The target is a PE domain-containing protein from Actinomycetes.

Target sequence: MGSDQLNVDSDELLRAAIELDTLADGLEVTLAQEKPNLSVDPAGRDEVSVAAATTLSAVAETFVGGASVGVHELRKIAAVLRAQAVGYRGAEETIEEAFRL

Starting minibinder sequence: MLTDEEKEYIKLIKIAETGLNLADLIEDTIDEAKDILADIDGEAYKEFYEKSEKLFDEQKKQLKEFKKAFKKILKELKKLLKKAKKKK

Structure prediction before any mutation:
Amino acid sequence: MGSDQLNVDSDELLRAAIELDTLADGLEVTLAQEKPNLSVDPAGRDEVSVAAATTLSAVAETFVGGASVGVHELRKIAAVLRAQAVGYRGAEETIEEAFRL
Amino acid sequence: MLTDEEKEYIKLIKIAETGLNLADLIEDTIDEAKDILADIDGEAYKEFYEKSEKLFDEQKKQLKEFKKAFKKILKELKKLLKKAKKKK
Repeated sequence: MGSDQLNVDSDELLRAAIELDTLADGLEVTLAQEKPNLSVDPAGRDEVSVAAATTLSAVAETFVGGASVGVHELRKIAAVLRAQAVGYRGAEETIEEAFRL
Repeated sequence: MLTDEEKEYIKLIKIAETGLNLADLIEDTIDEAKDILADIDGEAYKEFYEKSEKLFDEQKKQLKEFKKAFKKILKELKKLLKKAKKKK
């Protein structure tokens, strides 16, 4: 007895949540691996090398911070989808029980 | 034989290229996330999808700014490396 009123498949929501968490996991691992490779020591003695290293370091720091926020947002979206999937399953079961009575 | 100047520019070029590769990976990840959410059927999820899309679009905007800055630096470093090689 499917419910047509919501037009939502709770298994579809759970599948999407799993896929988003998988993406978040992969990005988090890659970020941890590459973060040291984006660290720039302005050790050059000429002004051009020091300026380039300083600019790369400042931009990279902002970028890594933004990517870390992105990982958290993917996980939050996945959690919302899971919560909605549980809610829809409960609503469908309640409707089915009411008809049985 | 590479001079100290050439070695420094090559090191900075590698760092810039690493950052651009990571940005491409993050952009691909965002695009996959958008596709996953777009495949969810249901009028009830229209508002949720629109909120998620706005977040992803803002993240892509930040990625474009990052890529622009790194590409600009990468281009200048390649010019400096070429100039340093001609000094020999």

Every structure and binding outcome described here is a computational prediction, not a measurement.

In step 1, the binder substitutions I15->K and D41->L, placed in the starting design, shift predicted binding very unfavorably. Originally, I15 in the first helix rests against target L38 and V40, while the backbone of loop residue D41 hydrogen-bonds to target E12. The variant cannot be placed reliably on the target. A charge in a hydrophobic contact is a plausible cause, although the substitutions are not tested separately. The starting design remains the working design.

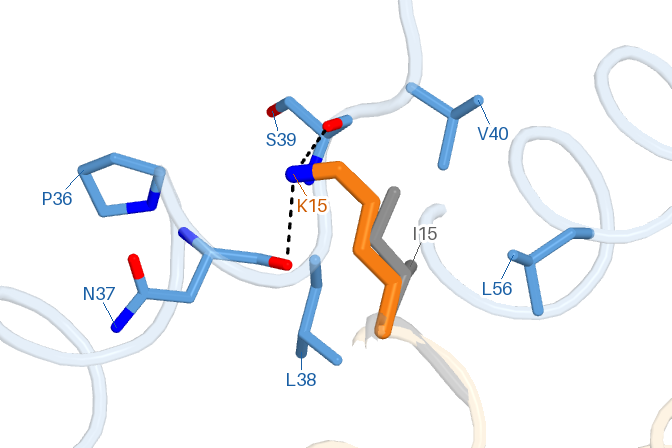
I15->K near target L38, V40 and L56, with the old side chain gray, the new one orange and target residues blue. The close-ups each come from a single predicted structure, whose polar contacts are dashed; the text follows the consensus of the predictions, so the two can differ.

In step 2, predicted binding after I36->N and F56->Y is much weaker. Binder I36 covers target A16, E19 and L20, and F56, in the second helix, meets target L74 and I77. Both substitutions bring polar groups to largely nonpolar surfaces, which may explain why no dependable complex emerges. Neither is kept.

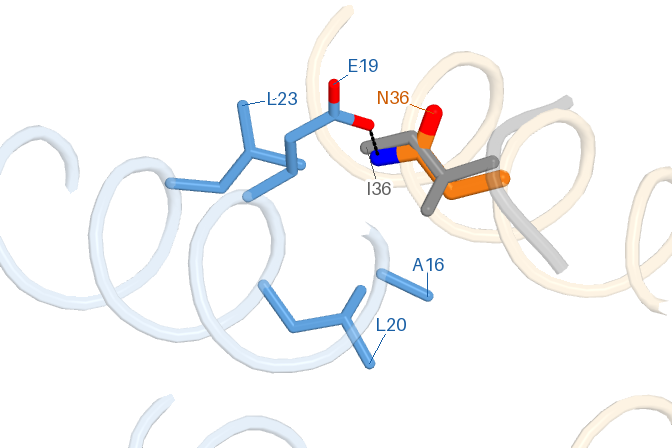
I36->N with target A16, E19, L20 and L23.

In step 3, carrying I26->T and L55->R, the binder is predicted to bind better than the working design. The smaller T26 retains target L27 but gives up target F63. Whereas L55 only grazes target E73, R55 forms a salt bridge with it, despite the nearby positive charge of target K76. This pairing may contribute, as may new contacts from binder L22 to target E34 and L38. Both substitutions enter the working design.

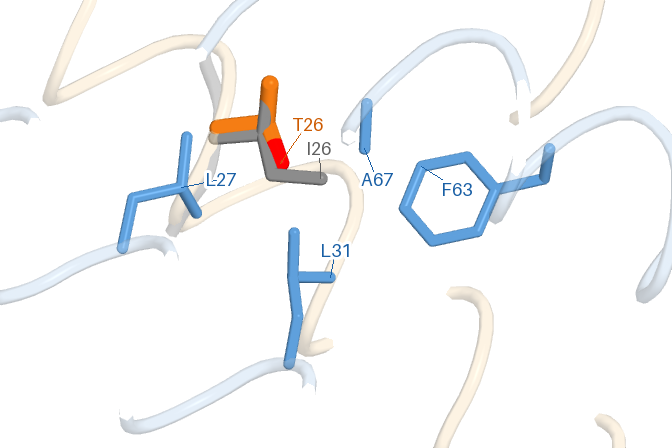
I26->T with target L27, L31, F63 and A67.

In step 4, the binder is changed by G19->Y and I40->K, with essentially no net effect on modelled binding. G19 hardly reaches target L38, whereas Y19 lies against L38, A60 and F63. K40 keeps target L13 but loses the contacts of I40 with target A16 and L81. A gain at one site may offset a loss at the other. The pair is not adopted.

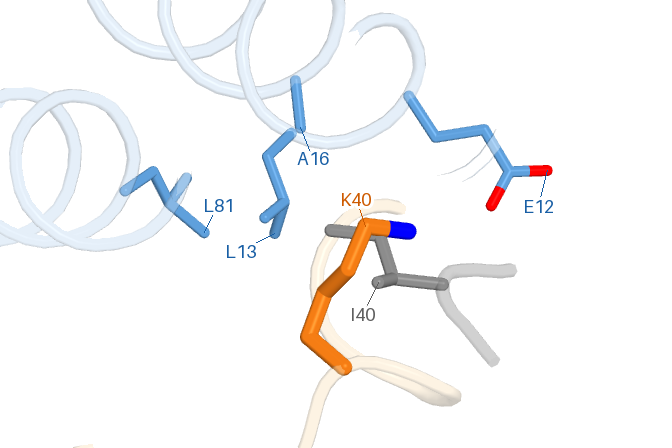
I40->K with target E12, L13, A16 and L81.

In step 5, after G19->W and F70->V, the predicted affinity is far lower. W19 reaches target L38, A60, F63 and V64. However, F70 spans target L56, V59, A60 and F63, and V70 merely brushes V59. Removing the ring from this hydrophobic patch is a likely cost, though the bulk of W19 could also matter. Both are discarded.

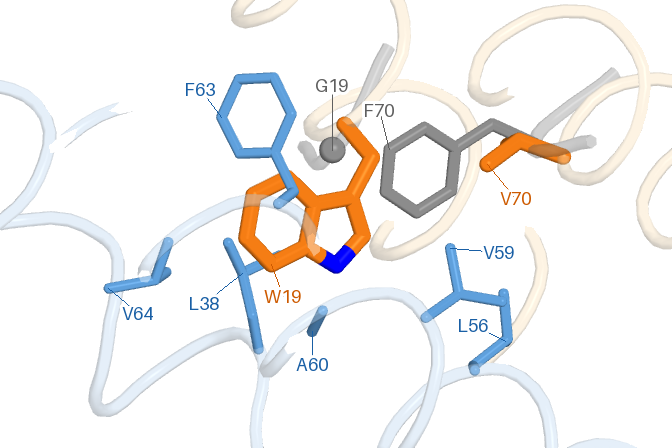
G19->W and F70->V with target L38, L56, V59, A60, F63 and V64.

In step 6, L22->H and I40->L shift computed binding very unfavorably. Binder L22 touches target E34, L38 and F63, while the more polar H22 touches T30 and F63. L40 preserves the contacts of I40 with target L13, A16 and L81 and adds E12. Suspicion therefore falls mainly on position 22, without being confirmed. The working design stays as it is.

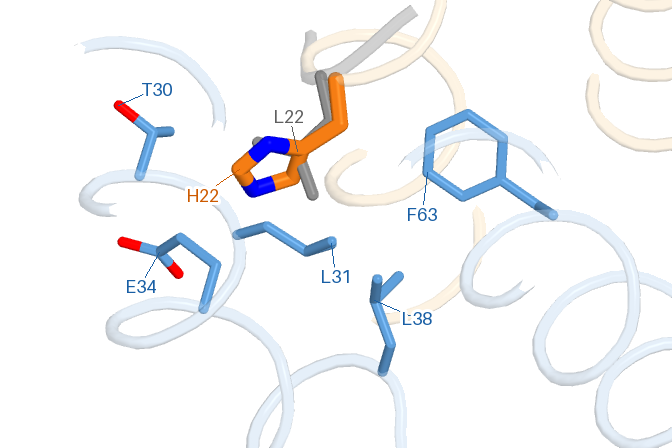
L22->H with target T30, L31, E34, L38 and F63.

In step 7, predicted binding after E43->D and F70->Y is about the same. Neither acidic residue at loop position 43 engages the target steadily. Y70 stays against target L56 and V59 and hydrogen-bonds to the L56 backbone, but loses A60 and F63. The new bond may compensate for the reduced nonpolar contact. Neither substitution is retained.

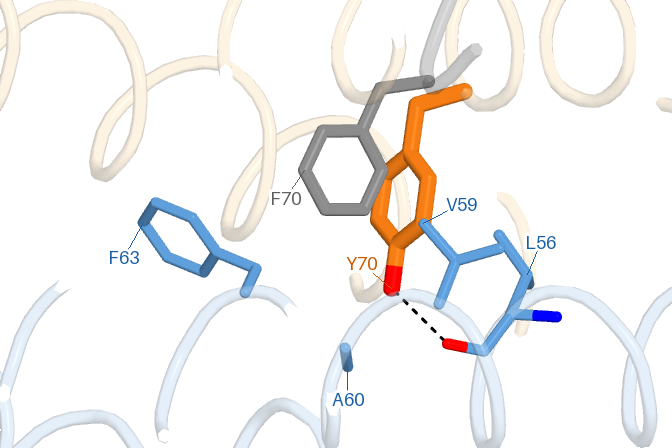
F70->Y with target L56, V59, A60 and F63.

In step 8, carrying A33->V and F48->M, the binder is expected to bind worse than the working design. V33 presses against target L20 and L74, which A33 only skims, and M48 meets target I77 and V80 just as F48 does. Binder T29, meanwhile, loses target L23 and L27. The larger valine may displace the helix, or flexible methionine may fit less well than the ring. The pair is dropped.

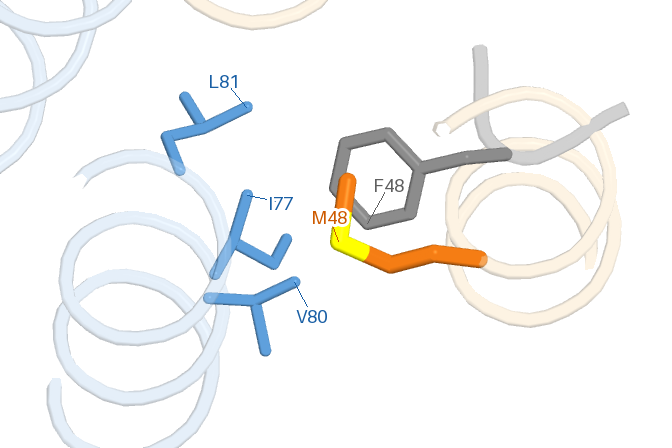
F48->M with target I77, V80 and L81.

In step 9, the binder is changed by A16->M and L80->V, and a large impairment of binding is predicted. M16 makes fuller contact with target L56 than A16 does, and V80 keeps the contact of L80 with target V48. Binder L12, however, loses target A53 and L56, suggesting that methionine crowds out its neighbor one helical turn away. A cost from shortening residue 80 cannot be excluded. Neither is kept.

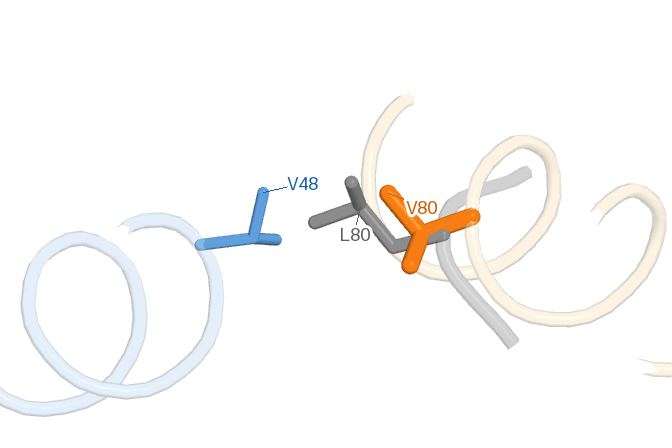
L80->V with target V48.

In step 10, after E43->L and Q59->R, the predicted affinity is higher. Q59 makes only glancing contact with target G70 and E73, whereas R59 lies along V69 and forms a salt bridge with E73. L43 lightly touches target L13, L81 and Q84, where E43 has no stable partner, and the backbones of binder G42 and A44 gain hydrogen bonds to Q84. Both the charge pairing and the better-seated loop may help. Both substitutions join the working design.

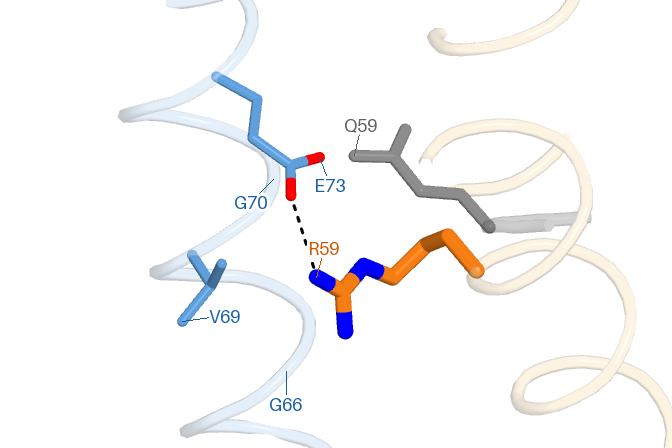
Q59->R with target G66, V69, G70 and E73.

In step 11, A69->M and I73->M leave modelled binding roughly where it was. Binder residue 69 still contacts target V59, and residue 73 still contacts target T55 and L56. The longer side chains find no new partners, which may be why they bring no benefit. They are not carried forward.

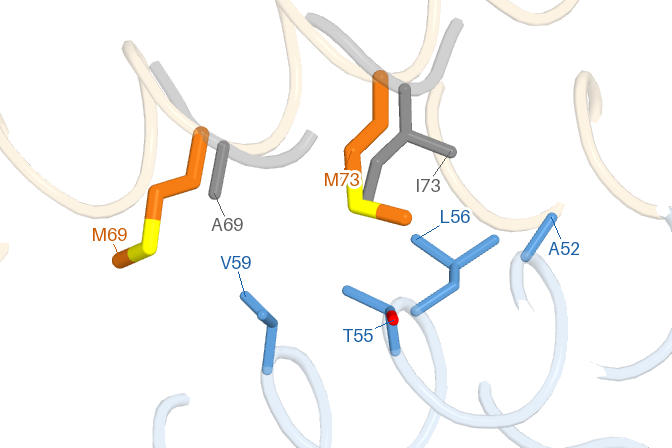
I73->M and A69->M with target A52, T55, L56 and V59.

In step 12, computed binding after A44->E and R55->Q is essentially unchanged. E44 keeps the contact and hydrogen bond of A44 with target Q84, as suits a bond made through the backbone. Q55 largely withdraws from target E73 but also removes a positive charge near target K76. With binder R59 available to pair with E73, arginine at 55 appears dispensable. The working design nevertheless keeps A44 and R55.

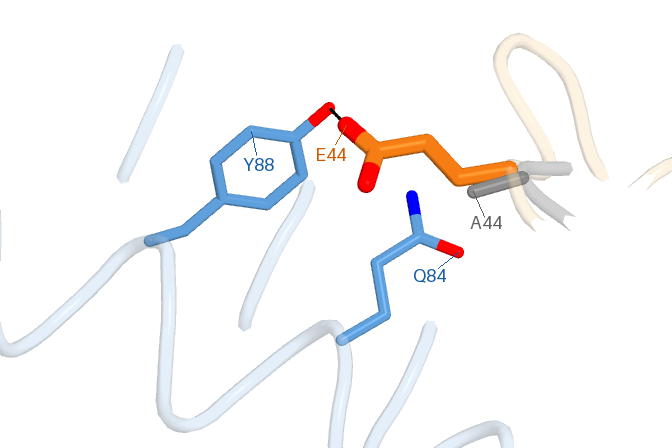
A44->E with target Q84 and Y88.

In step 13, carrying E5->G and L80->I, the binder is predicted to bind much like the working design. G5 removes a negative charge near target D46 but makes no lasting contact, and I80 meets target V48 as L80 does. The repulsion seems minor, and isoleucine appears an adequate replacement for leucine. Neither is adopted.

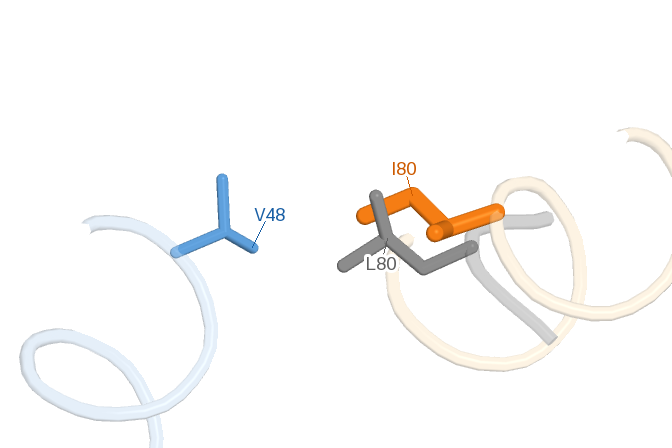
L80->I with target V48.

In step 14, the binder is changed by F56->L and F70->W, with little net effect on predicted binding. L56 of the binder holds target L74 but loses I77, which binder Y49 now contacts. W70 retains target V59 and A60 and trades target L56 for F63. The salt bridge from binder R59 to target E73 disappears. Nonpolar contact seems to be redistributed rather than increased, and the pair is set aside.

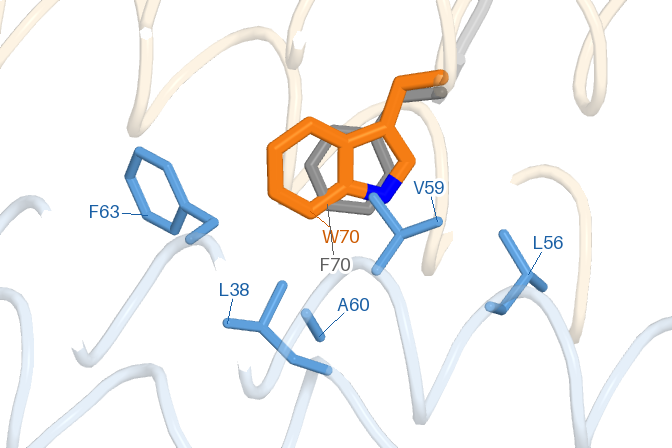
F70->W with target L38, L56, V59, A60 and F63.

In step 15, after L37->I and F66->Y, the expected affinity is about the same. Binder L37 contacts target I77 and L81, whereas I37 contacts target L20, and binder I40 picks up L81. Y66 lies against target T62 and F63 like F66, with no new hydrogen bond. These conservative exchanges apparently preserve the hydrophobic fit, and neither is retained.

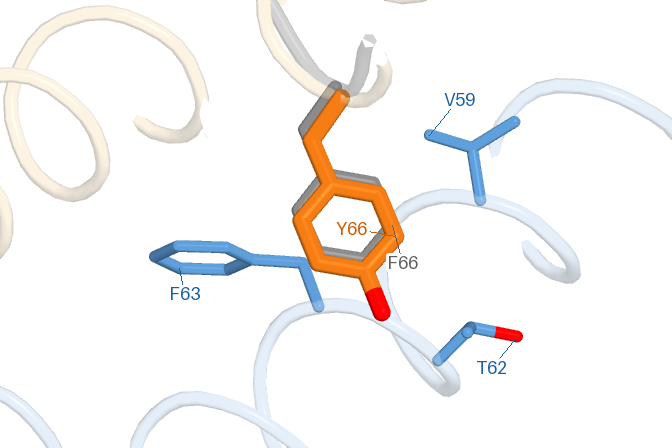
F66->Y with target V59, T62 and F63.

In step 16, E8->F and Y45->N, placed in the working design, shift predicted binding favorably. E8 only skirts target A43, G44 and S49, whereas F8 nestles among V40, P42, R45, S49 and A53. Nearby, binder Y9 gains a hydrogen bond to target S49, and binder K11 and L12 reach target V40. N45 replaces the contacts of Y45 with target V80 and Q84 by a backbone hydrogen bond to Q84. Filling the site beside the target loop with a ring plausibly helps, although its effect is not separated from that of N45. Both are kept.

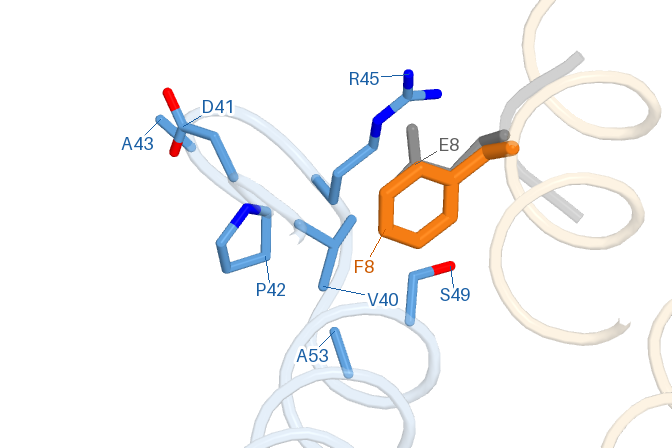
E8->F with target V40, P42, R45, S49 and A53.

The best design overall carries E8->F, I26->T, E43->L, Y45->N, L55->R and Q59->R. Its interface is modelled with confidence, and it is predicted to bind far better than the starting design.

Final sequence: MLTDEEKFYIKLIKIAETGLNLADLTEDTIDEAKDILADIDGLANKEFYEKSEKRFDERKKQLKEFKKAFKKILKELKKLLKKAKKKK

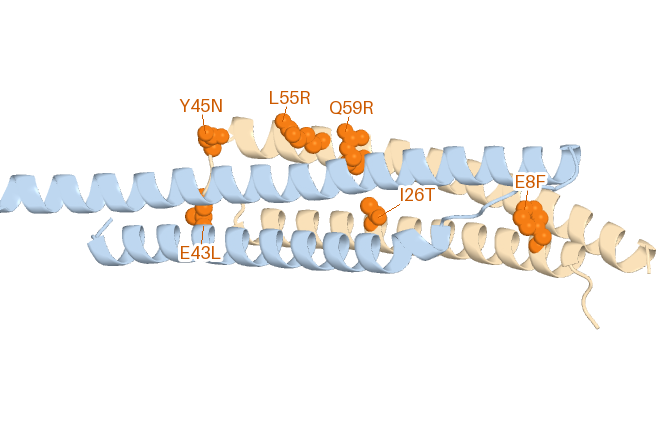
The final complex, with the target pale blue, the binder pale orange and side chains that differ from the start as orange spheres.

The predictions favor two largely hydrophobic helical faces against this target, with the caveat that all substitutions are assessed in pairs. On the binder's first helix, they favor a ring at 8 beside target V40 and P42, and aliphatic residues at 12, 15 and 22 against target V40, L38, L56 and F63. Aliphatic residues at 36 and 40 cover target L13, A16 and L20. On the second helix, they favor phenylalanine at 48 against target I77 and V80, a large nonpolar residue at 56 against target L74, and an aromatic residue at 70 over target V59, where F, Y and W all appear acceptable. Leucine or isoleucine at 80 suits target V48.

The favored polar contacts are an arginine paired with target E73, supplied by position 59 in the final design, and backbone hydrogen bonds from the binder loop to target Q84 and Y88, with leucine at 43. Changes to avoid, since each occurs in a pair predicted to weaken binding, include charged or polar residues at 15, 22 and 36, valine at 70 or 80, and larger side chains at 16 and 33.